Nanobody design against a Methanobacterium cofactor biosynthesis protein

The target is the dinitrogenase iron-molybdenum cofactor biosynthesis protein from Methanobacterium.

Target sequence: MTLRVAVASSDGKFVNQHFGKATKFLIFDIEAEGKFEFVEVRNTAPSCVSYQQHDEEELIDTVDLLKDSRVVVVSQIGPGASQRVIDANMIPLMYPGFIEEALNEISLNLDKFE

Starting nanobody, numbered sequentially along the chain: QVQLQESGGGLVQAGGSLRLSCAASGRPIDTYAMGWFRQAPGKEREFVAAVNWNGGSTYYADSVKGRFTISRDNAKNTVFLQMNSLKPEDTAVYYCAGANLKLAAILAEFYDYWGKGTQVTVSS

This is the structural model for those sequences.
């Protein structure tokens, strides 16, 4: 079993981006034996901050960008964005810490994500 | 296993404050994530606040940000919810929850341990 996890990070080391403001998501595949591998970086579309409608469109784009992931790890996520993520069959988790710590914790608890 | 018991609910006027307590037993509260949820009659249970195992990372629903504060006392193995500037829409049964996971979640389904709840009623 391979669990795909998206992590909101600008620096590749720390979970440091809010879901709605993230510019990069790092994609990892986690194996049943607690093994994980980096897959790729996915960039979100740049925000053109002119109208309030831009925030909703960015959320739709971000969810579509990540829909092959089962879990998304962010520093924070609001209730509206959370519901869109959940509706897309993804699990939002909050952890403003080192990426490797989050992945290790997920790998030790794979049963919760099946 | 972890057992959770809420206390501190009651009747309060709008603009008032209450402090909820959640006494935990079985495991130290600094080894797992904890949260508060609430459910008003006829509504779905909603996320209120959470804290990661290390106590330093806290999260709040938008509807309570700036008014509610989650905190904990490891020596008493107790988590608190300080509720200020209460509004009638805060009326609900409040539940303490614990996850067998260090990362905080907003989904109630991720929490493994639940208290029986305490009623908070805010009159206008």
């Amino acid at each position: 079993m391979t669990l795909r996890v998206a992590v909101a990070s600008s620096d590749g080391k720390f979970v440091n981006q809010h879901f709605g403001k993230a510019t990069k998501f790092l994609i990892f595949d986690i194996e049943a034996e607690g093994k994980f591998e980096f897959v790729e970086v996915r960039n979100t579309a740049p925000s053109c901050v002119s109208y309030q409608q831009h925030d909703e469109e960015e959320l739709i784009d971000t969810v579509d960008l990540l829909k092959d992931s089962r879990v998304v790890v962010v520093s924070q996520i609001g209730p509206g964005a959370s519901q869109r993520v959940i509706d897309a069959n993804m699990i939002p988790l909050m952890y403003p810490g080192f990426i490797e710590e989050a992945l290790n914790e997920i790998s030790l608890n794979l049963d919760k994500f099946e | 296993q972890v057992q959770l018991q809420e206390s501190g609910g009651g009747l309060v006027q709008a603009g008032g404050s209450l402090r909820l307590s959640c006494a935990a037993s079985g495991r130290p509260i600094d080894t797992y994530a904890m949260g508060w949820f609430r459910q008003a009659p006829g509504k779905e249970r909603e996320f209120v606040a959470a804290v990661n195992w290390n106590g330093g990372s806290t999260y709040y629903a938008d509807s309570v940000k700036g008014r509610f504060t989650i905190s904990r006392d490891n020596a008493k193995n107790t988590v608190f919810l300080q509720m200020n500037s209460l509004k009638p829409e805060d009326t609900a049964v409040y539940y303490c929850a614990g996850a067998n996971l260090k990362l905080a979640a907003i989904l109630a389904e991720f929490y493994d341990y639940w208290g029986k709840g305490t009623q908070v009623t805010v009159s206008s």

All structures and outcomes here are computed predictions, untested by experiment.

The first round makes three replacements in the binder's CDR3: Leu101Tyr, Leu103Phe and Leu107Phe. Leu101 rests on the target's Glu105 and Asn109, Leu103 on its Leu93, Tyr95, Ala102 and Glu105, and Leu107 on its Ile86. With these changes, the predicted interaction is badly undermined. No reliable pose emerges; three added rings may be too bulky, but none can be singled out.

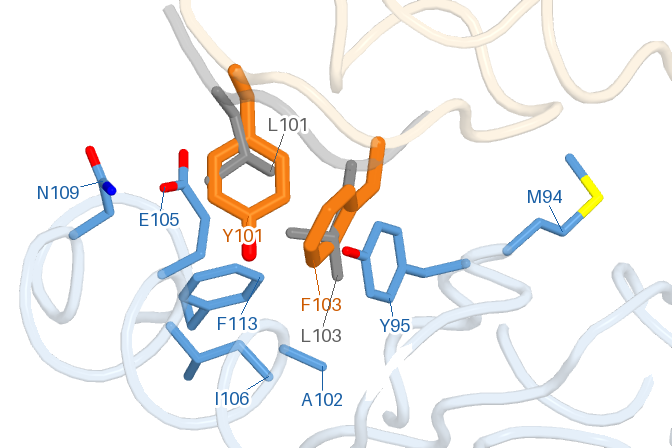
Leu103Phe and Leu101Tyr near the target's Tyr95, Glu105 and Asn109, with old side chains gray, new ones orange and target residues blue. Throughout, dashed lines are the polar contacts of just the one model drawn; some don't hold up in repeat predictions, and the text doesn't count them.

Next, Leu101Arg alone changes the leucine lying against the target's Glu105 and Asn109. This binder is predicted to bind much more weakly than the starting design. It has no convincing placement. Although Glu105 offers an opposite charge, the nearby target residues Leu93, Lys112 and Phe113 probably make a poor setting for a cation.

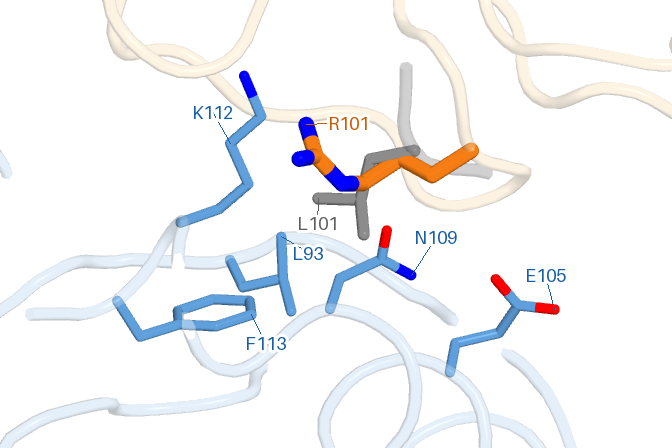
Leu101Arg with the target's Leu93, Glu105, Asn109, Lys112 and Phe113.

Leu101Phe changes the same leucine, together with Ala104Gly and Ala105Glu. Ala104 makes a backbone-to-backbone hydrogen bond with the target's Met94, while Ala105 only grazes its Leu93 and Met94. The variant is expected to bind about as well as the starting design, which is kept. Phe101 spreads over the target's Leu93, Glu105, Ile106, Asn109, Lys112 and Phe113, but Gly104 loses its hold and Glu105 of the binder stays peripheral. Gains and losses may cancel.

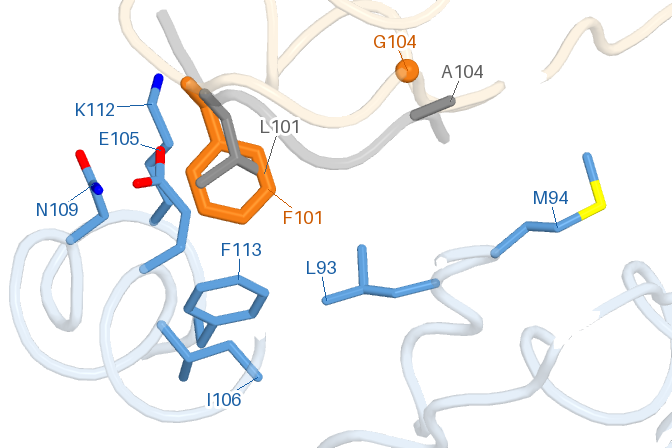
Leu101Phe and Ala104Gly with the target's Leu93, Met94, Asn109 and Phe113.

Another round combines Tyr59Ser, Leu101Arg and Phe110Tyr. Tyr59, in CDR2, covers the target's Met94 and Pro96, and Leu101 meets its Glu105 and Asn109. Phe110, in CDR3, contacts its Ile91, Leu93, Lys112 and Phe113, with a backbone hydrogen bond to Lys112. Versus the best design so far, predicted binding is far worse. The pose is unresolved, and since Arg101 does that alone, we learn little about the other two.

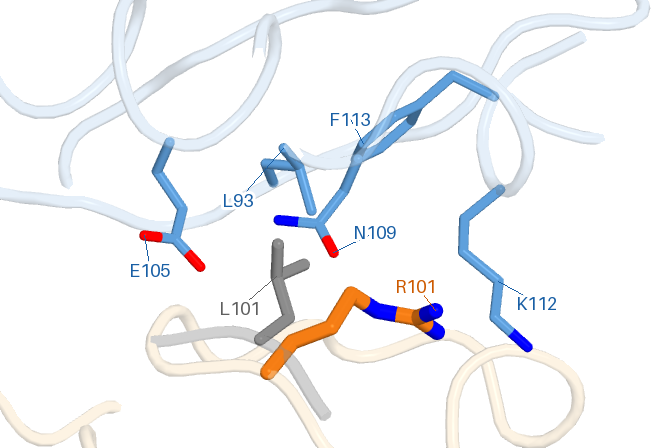
Leu101Arg beside the target's Glu105, Asn109 and Lys112.

Asn100Phe enlarges a CDR3 residue that just brushes the target's Asn109 and Lys112. The computed verdict is detrimental. The new ring does settle on both, but the binder's Phe110 loses its packing and hydrogen bond with Lys112, suggesting that the two rings compete.

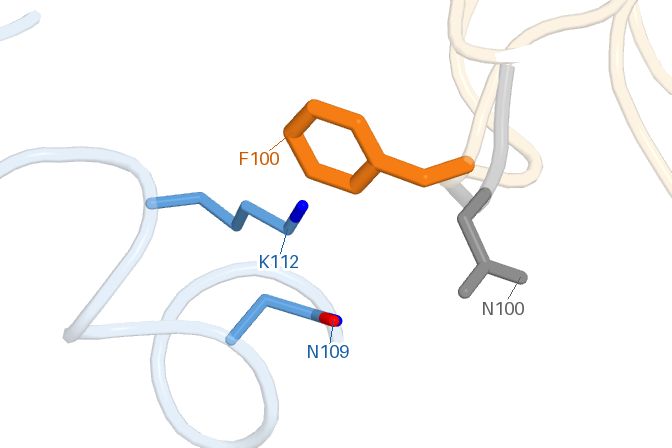
Asn100Phe with the target's Asn109 and Lys112.

Leu103Tyr, Ala104Gly and Leu107Asn alter the residues facing the target's Tyr95 region, Met94 backbone and Ile86, respectively. Together they severely weaken the modelled interaction. No dependable complex forms, perhaps because polar groups meet a greasy surface while glycine loosens the loop.

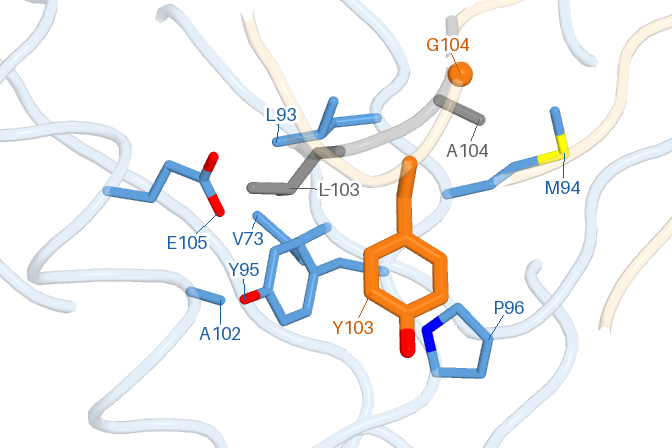
Leu103Tyr and Ala104Gly near the target's Leu93, Met94 and Tyr95.

Then come Asn52Ser, Ile106Val and Phe110Leu. Asn52, in CDR2, skims the target's Met94 to Pro96, Ile106 touches its Ser82 and Met94, and Phe110 lies in the patch around its Phe113. This binder is expected to bind about as strongly as the starting design, which stays. Ser52 and Val106 make no lasting contact, but Leu110 holds the target's Lys112 and Phe113, and the binder's Leu101 and Leu107 pick up Phe113 and Ile91. These neighbours may make up for the smaller side chains.

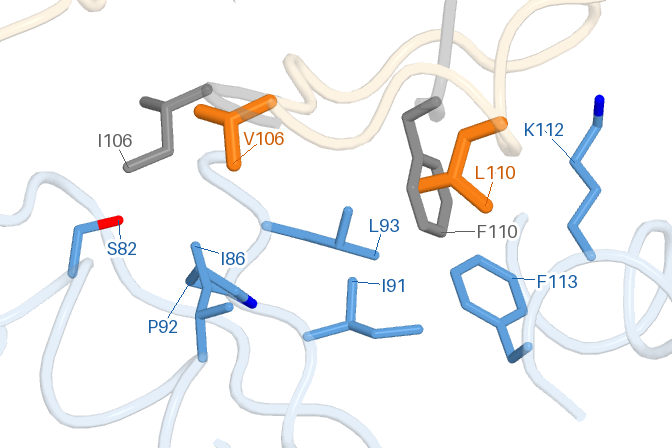
Phe110Leu and Ile106Val with the target's Ser82, Ile91, Lys112 and Phe113.

Trp53Tyr, Tyr59Leu and Asp112Asn follow. Trp53, in CDR2, leans on the target's Tyr95, Tyr59 on its Met94 and Pro96, and Asp112, in CDR3, forms a salt bridge with its Lys112. This variant is predicted to bind worse. Tyr53 falls out of contact, Leu59 keeps only Met94, and Asn112 trades the salt bridge for a hydrogen bond. Thinner CDR2 packing is a plausible cause, though it is not isolated.

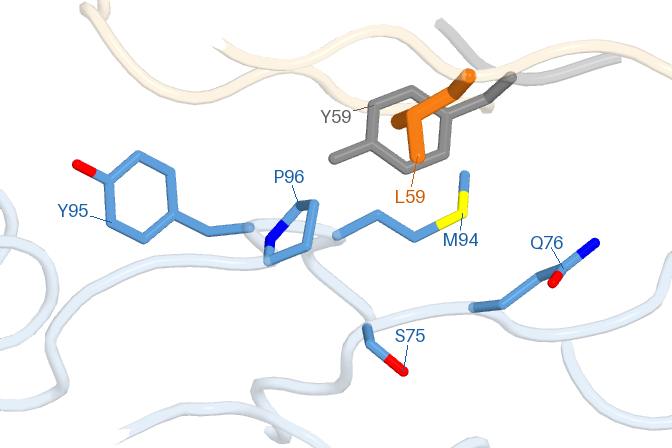
Tyr59Leu with the target's Met94, Tyr95 and Pro96.

Tyr59Leu returns with Leu103Ile and Leu107Arg, at positions that contact the target's Pro96, Tyr95 and Ile86, respectively. Against the best design so far, this set is predicted to bind far worse. It yields no trustworthy pose. A charge facing Ile86 is one suspect, and altered shape at the other two positions is another.

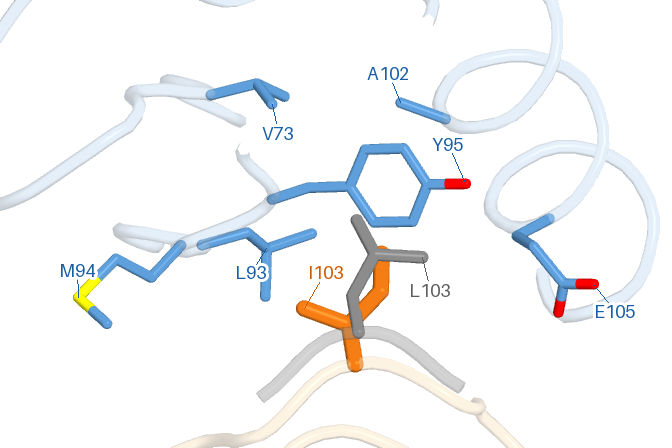
Leu103Ile among the target's Leu93, Tyr95, Ala102 and Glu105.

The next replacements are Ser57Leu, Tyr59Phe and Lys102His. Ser57, in CDR2, and Tyr59 share the target's Pro96, while Lys102, in CDR3, lies against its Glu105 and hydrogen bonds to it through the backbone. The predicted effect is strongly detrimental. Without a credible pose, the contacts cannot say why.

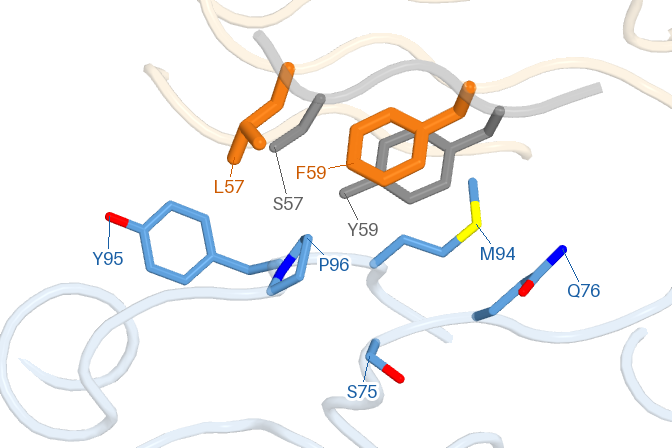
Tyr59Phe and Ser57Leu near the target's Met94, Tyr95 and Pro96.

Asp112Arg reverses the charge of the binder residue paired with the target's Lys112. With this one change, the computed interaction is greatly undermined. The nanobody finds no settled position, most likely because two positive charges now face each other.

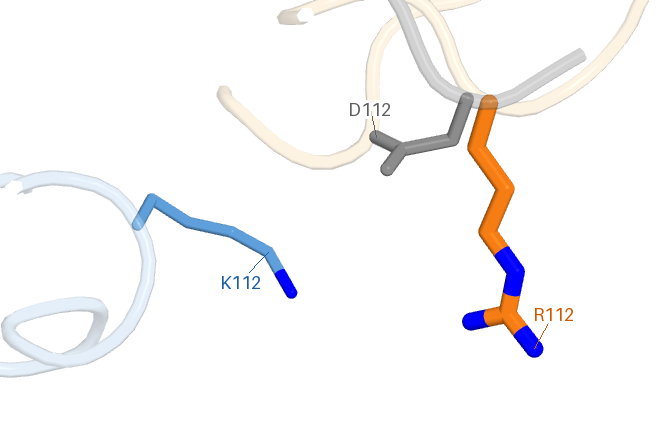
Asp112Arg with the target's Lys112.

Leu101Phe is now tried alone, replacing the leucine on the target's Glu105 and Asn109. This binder is predicted to bind more strongly and becomes the best design so far. The ring adds contacts with the target's Leu93, Ile106, Lys112 and Phe113, and the binder's Tyr59 gains a hydrogen bond to the Met94 backbone. Phenylalanine seems to reach nonpolar surface that leucine left uncovered. In hindsight, Ala104Gly, Ala105Glu or both probably masked this gain earlier.

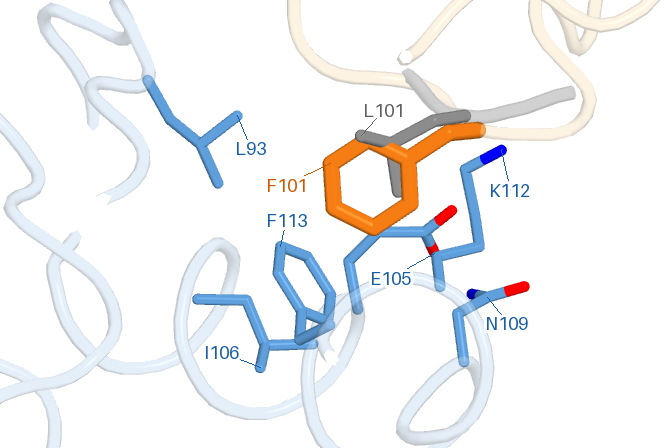
Leu101Phe with the target's Leu93, Glu105, Ile106, Asn109, Lys112 and Phe113.

On that Phe101 design come Ser57Thr, Ala104Ile and Phe110Leu. Ser57 touches the target's Pro96, Ala104 bonds to its Met94 backbone, and Phe110 spans its Ile91, Leu93, Lys112 and Phe113. The variant is expected to bind far better, and all three replacements are carried forward. Thr57 stays on Pro96, while Ile104 keeps the backbone bond and adds packing against Met94. Leu110 holds just Lys112 and Phe113, and the binder's Tyr59 reaches the target's Ile77. Burying more of Met94 is an appealing explanation, but the credit belongs to the set.

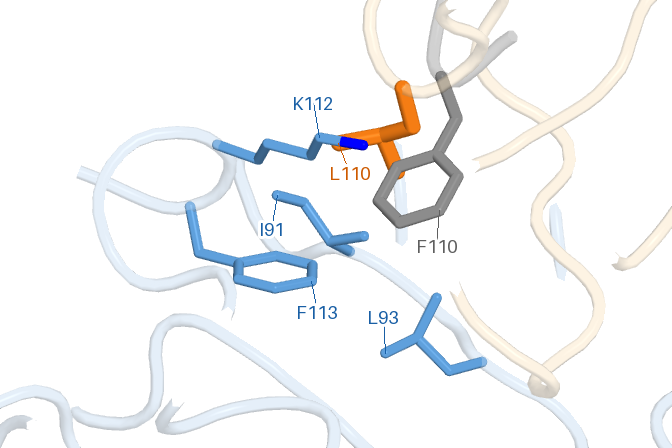
Phe110Leu with the target's Ile91, Leu93, Lys112 and Phe113.

Asp112Gly then removes the side chain that bridges to the target's Lys112. Versus the best design so far, predicted binding is about equal, and the aspartate is retained. Gly112 has no stable contact, and the binder's Asn100 takes over from Phe101 in packing on the lysine. The salt bridge appears dispensable here, so the earlier trouble with arginine probably reflects repulsion or bulk.

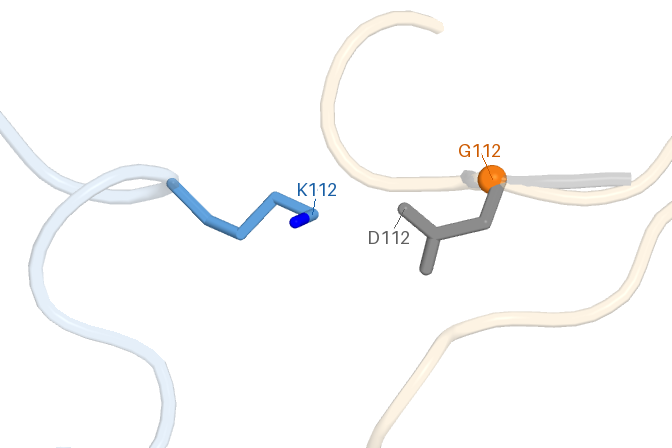
Asp112Gly with the target's Lys112.

Phe101Leu and Leu110Phe restore two starting residues, alongside Lys102Arg. Phe101 sits on the target's Asn109, Lys112 and Phe113, Leu110 shares the latter two, and Lys102 holds its Glu105. The computed verdict is strongly detrimental. Leu101 keeps only Asn109, Arg102 preserves the lysine's contacts, and Phe110 regains the target's Ile91 as the binder's Leu107 loses it. Giving up the ring at 101 likely contributes, given its benefit alone.

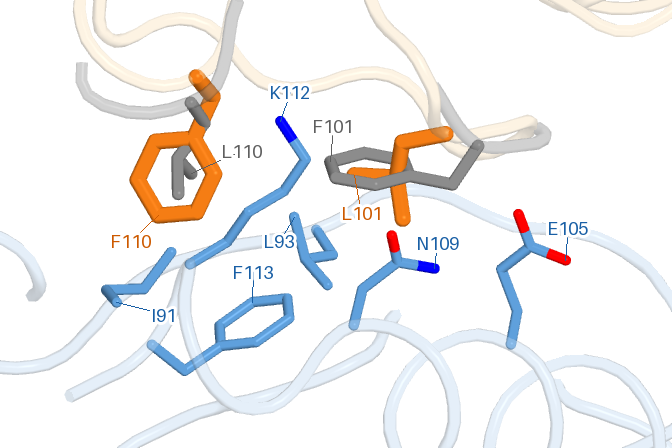
Phe101Leu and Leu110Phe with the target's Ile91, Asn109, Lys112 and Phe113.

Another round tries Tyr59Phe, Leu103Tyr and Leu107Glu. Tyr59 now lies on the target's Ile77 and Met94 and hydrogen bonds to its Ser82. Leu103 nestles among its Leu93, Tyr95, Glu105 and Ile106, and Leu107 covers its Ile86 and Ile91. These changes undermine the predicted interaction. Phe59 extends to the target's Gly78 and Pro79 but lacks the hydrogen bond, Tyr103 shifts to Tyr95 and Pro96, and Glu107 keeps only Ile86. Poorer hydrophobic packing by CDR3 may be responsible.

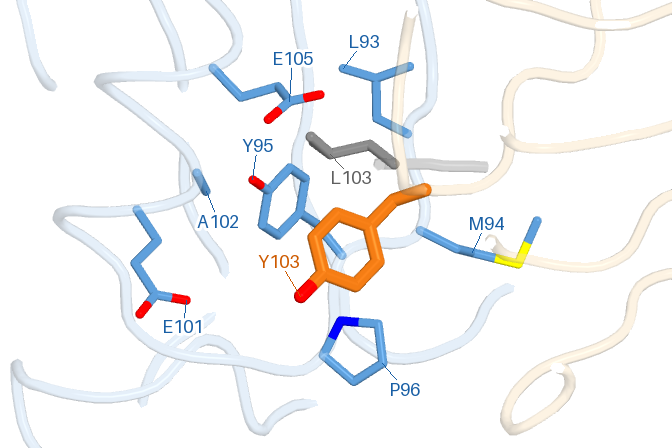
Leu103Tyr near the target's Leu93, Tyr95, Pro96 and Glu105.

The best design overall carries Ser57Thr, Leu101Phe, Ala104Ile and Phe110Leu. Its interface is modelled with confidence, and it is predicted to bind far better than the start.

Final sequence: QVQLQESGGGLVQAGGSLRLSCAASGRPIDTYAMGWFRQAPGKEREFVAAVNWNGGTTYYADSVKGRFTISRDNAKNTVFLQMNSLKPEDTAVYYCAGANFKLIAILAELYDYWGKGTQVTVSS

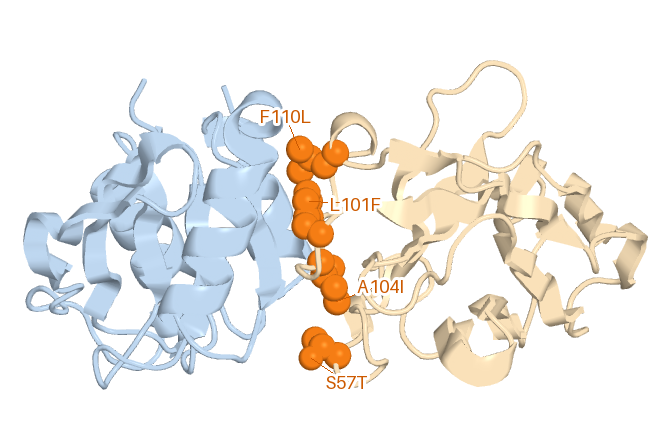
The final complex, with the target pale blue, the binder pale orange and side chains that differ from the start as orange spheres.

For this target, the predictions favor a mostly hydrophobic CDR3 laid across the strand bearing Met94 and the neighbouring helices. The clearest preference is phenylalanine at binder position 101, against the target's Asn109, Lys112 and Phe113. Isoleucine at 104, packing on Met94 and bonding to its backbone, is favored as part of a set with Leu110 and Thr57. Binder positions 103, 106 and 107 suit aliphatic side chains, facing the target's Leu93, Tyr95, Met94, Ile86 and Ile91. Around this core, the binder's Tyr59 provides a ring and a hydroxyl, and its Lys102 a backbone bond to Glu105, while the acid at 112 appears optional.

The predictions argue against arginine at binder positions 101 or 112 and phenylalanine at 100. Every variant that changes Tyr59, Leu103 or Leu107 also fares worse, though always with other replacements present, so the case for keeping each is less direct.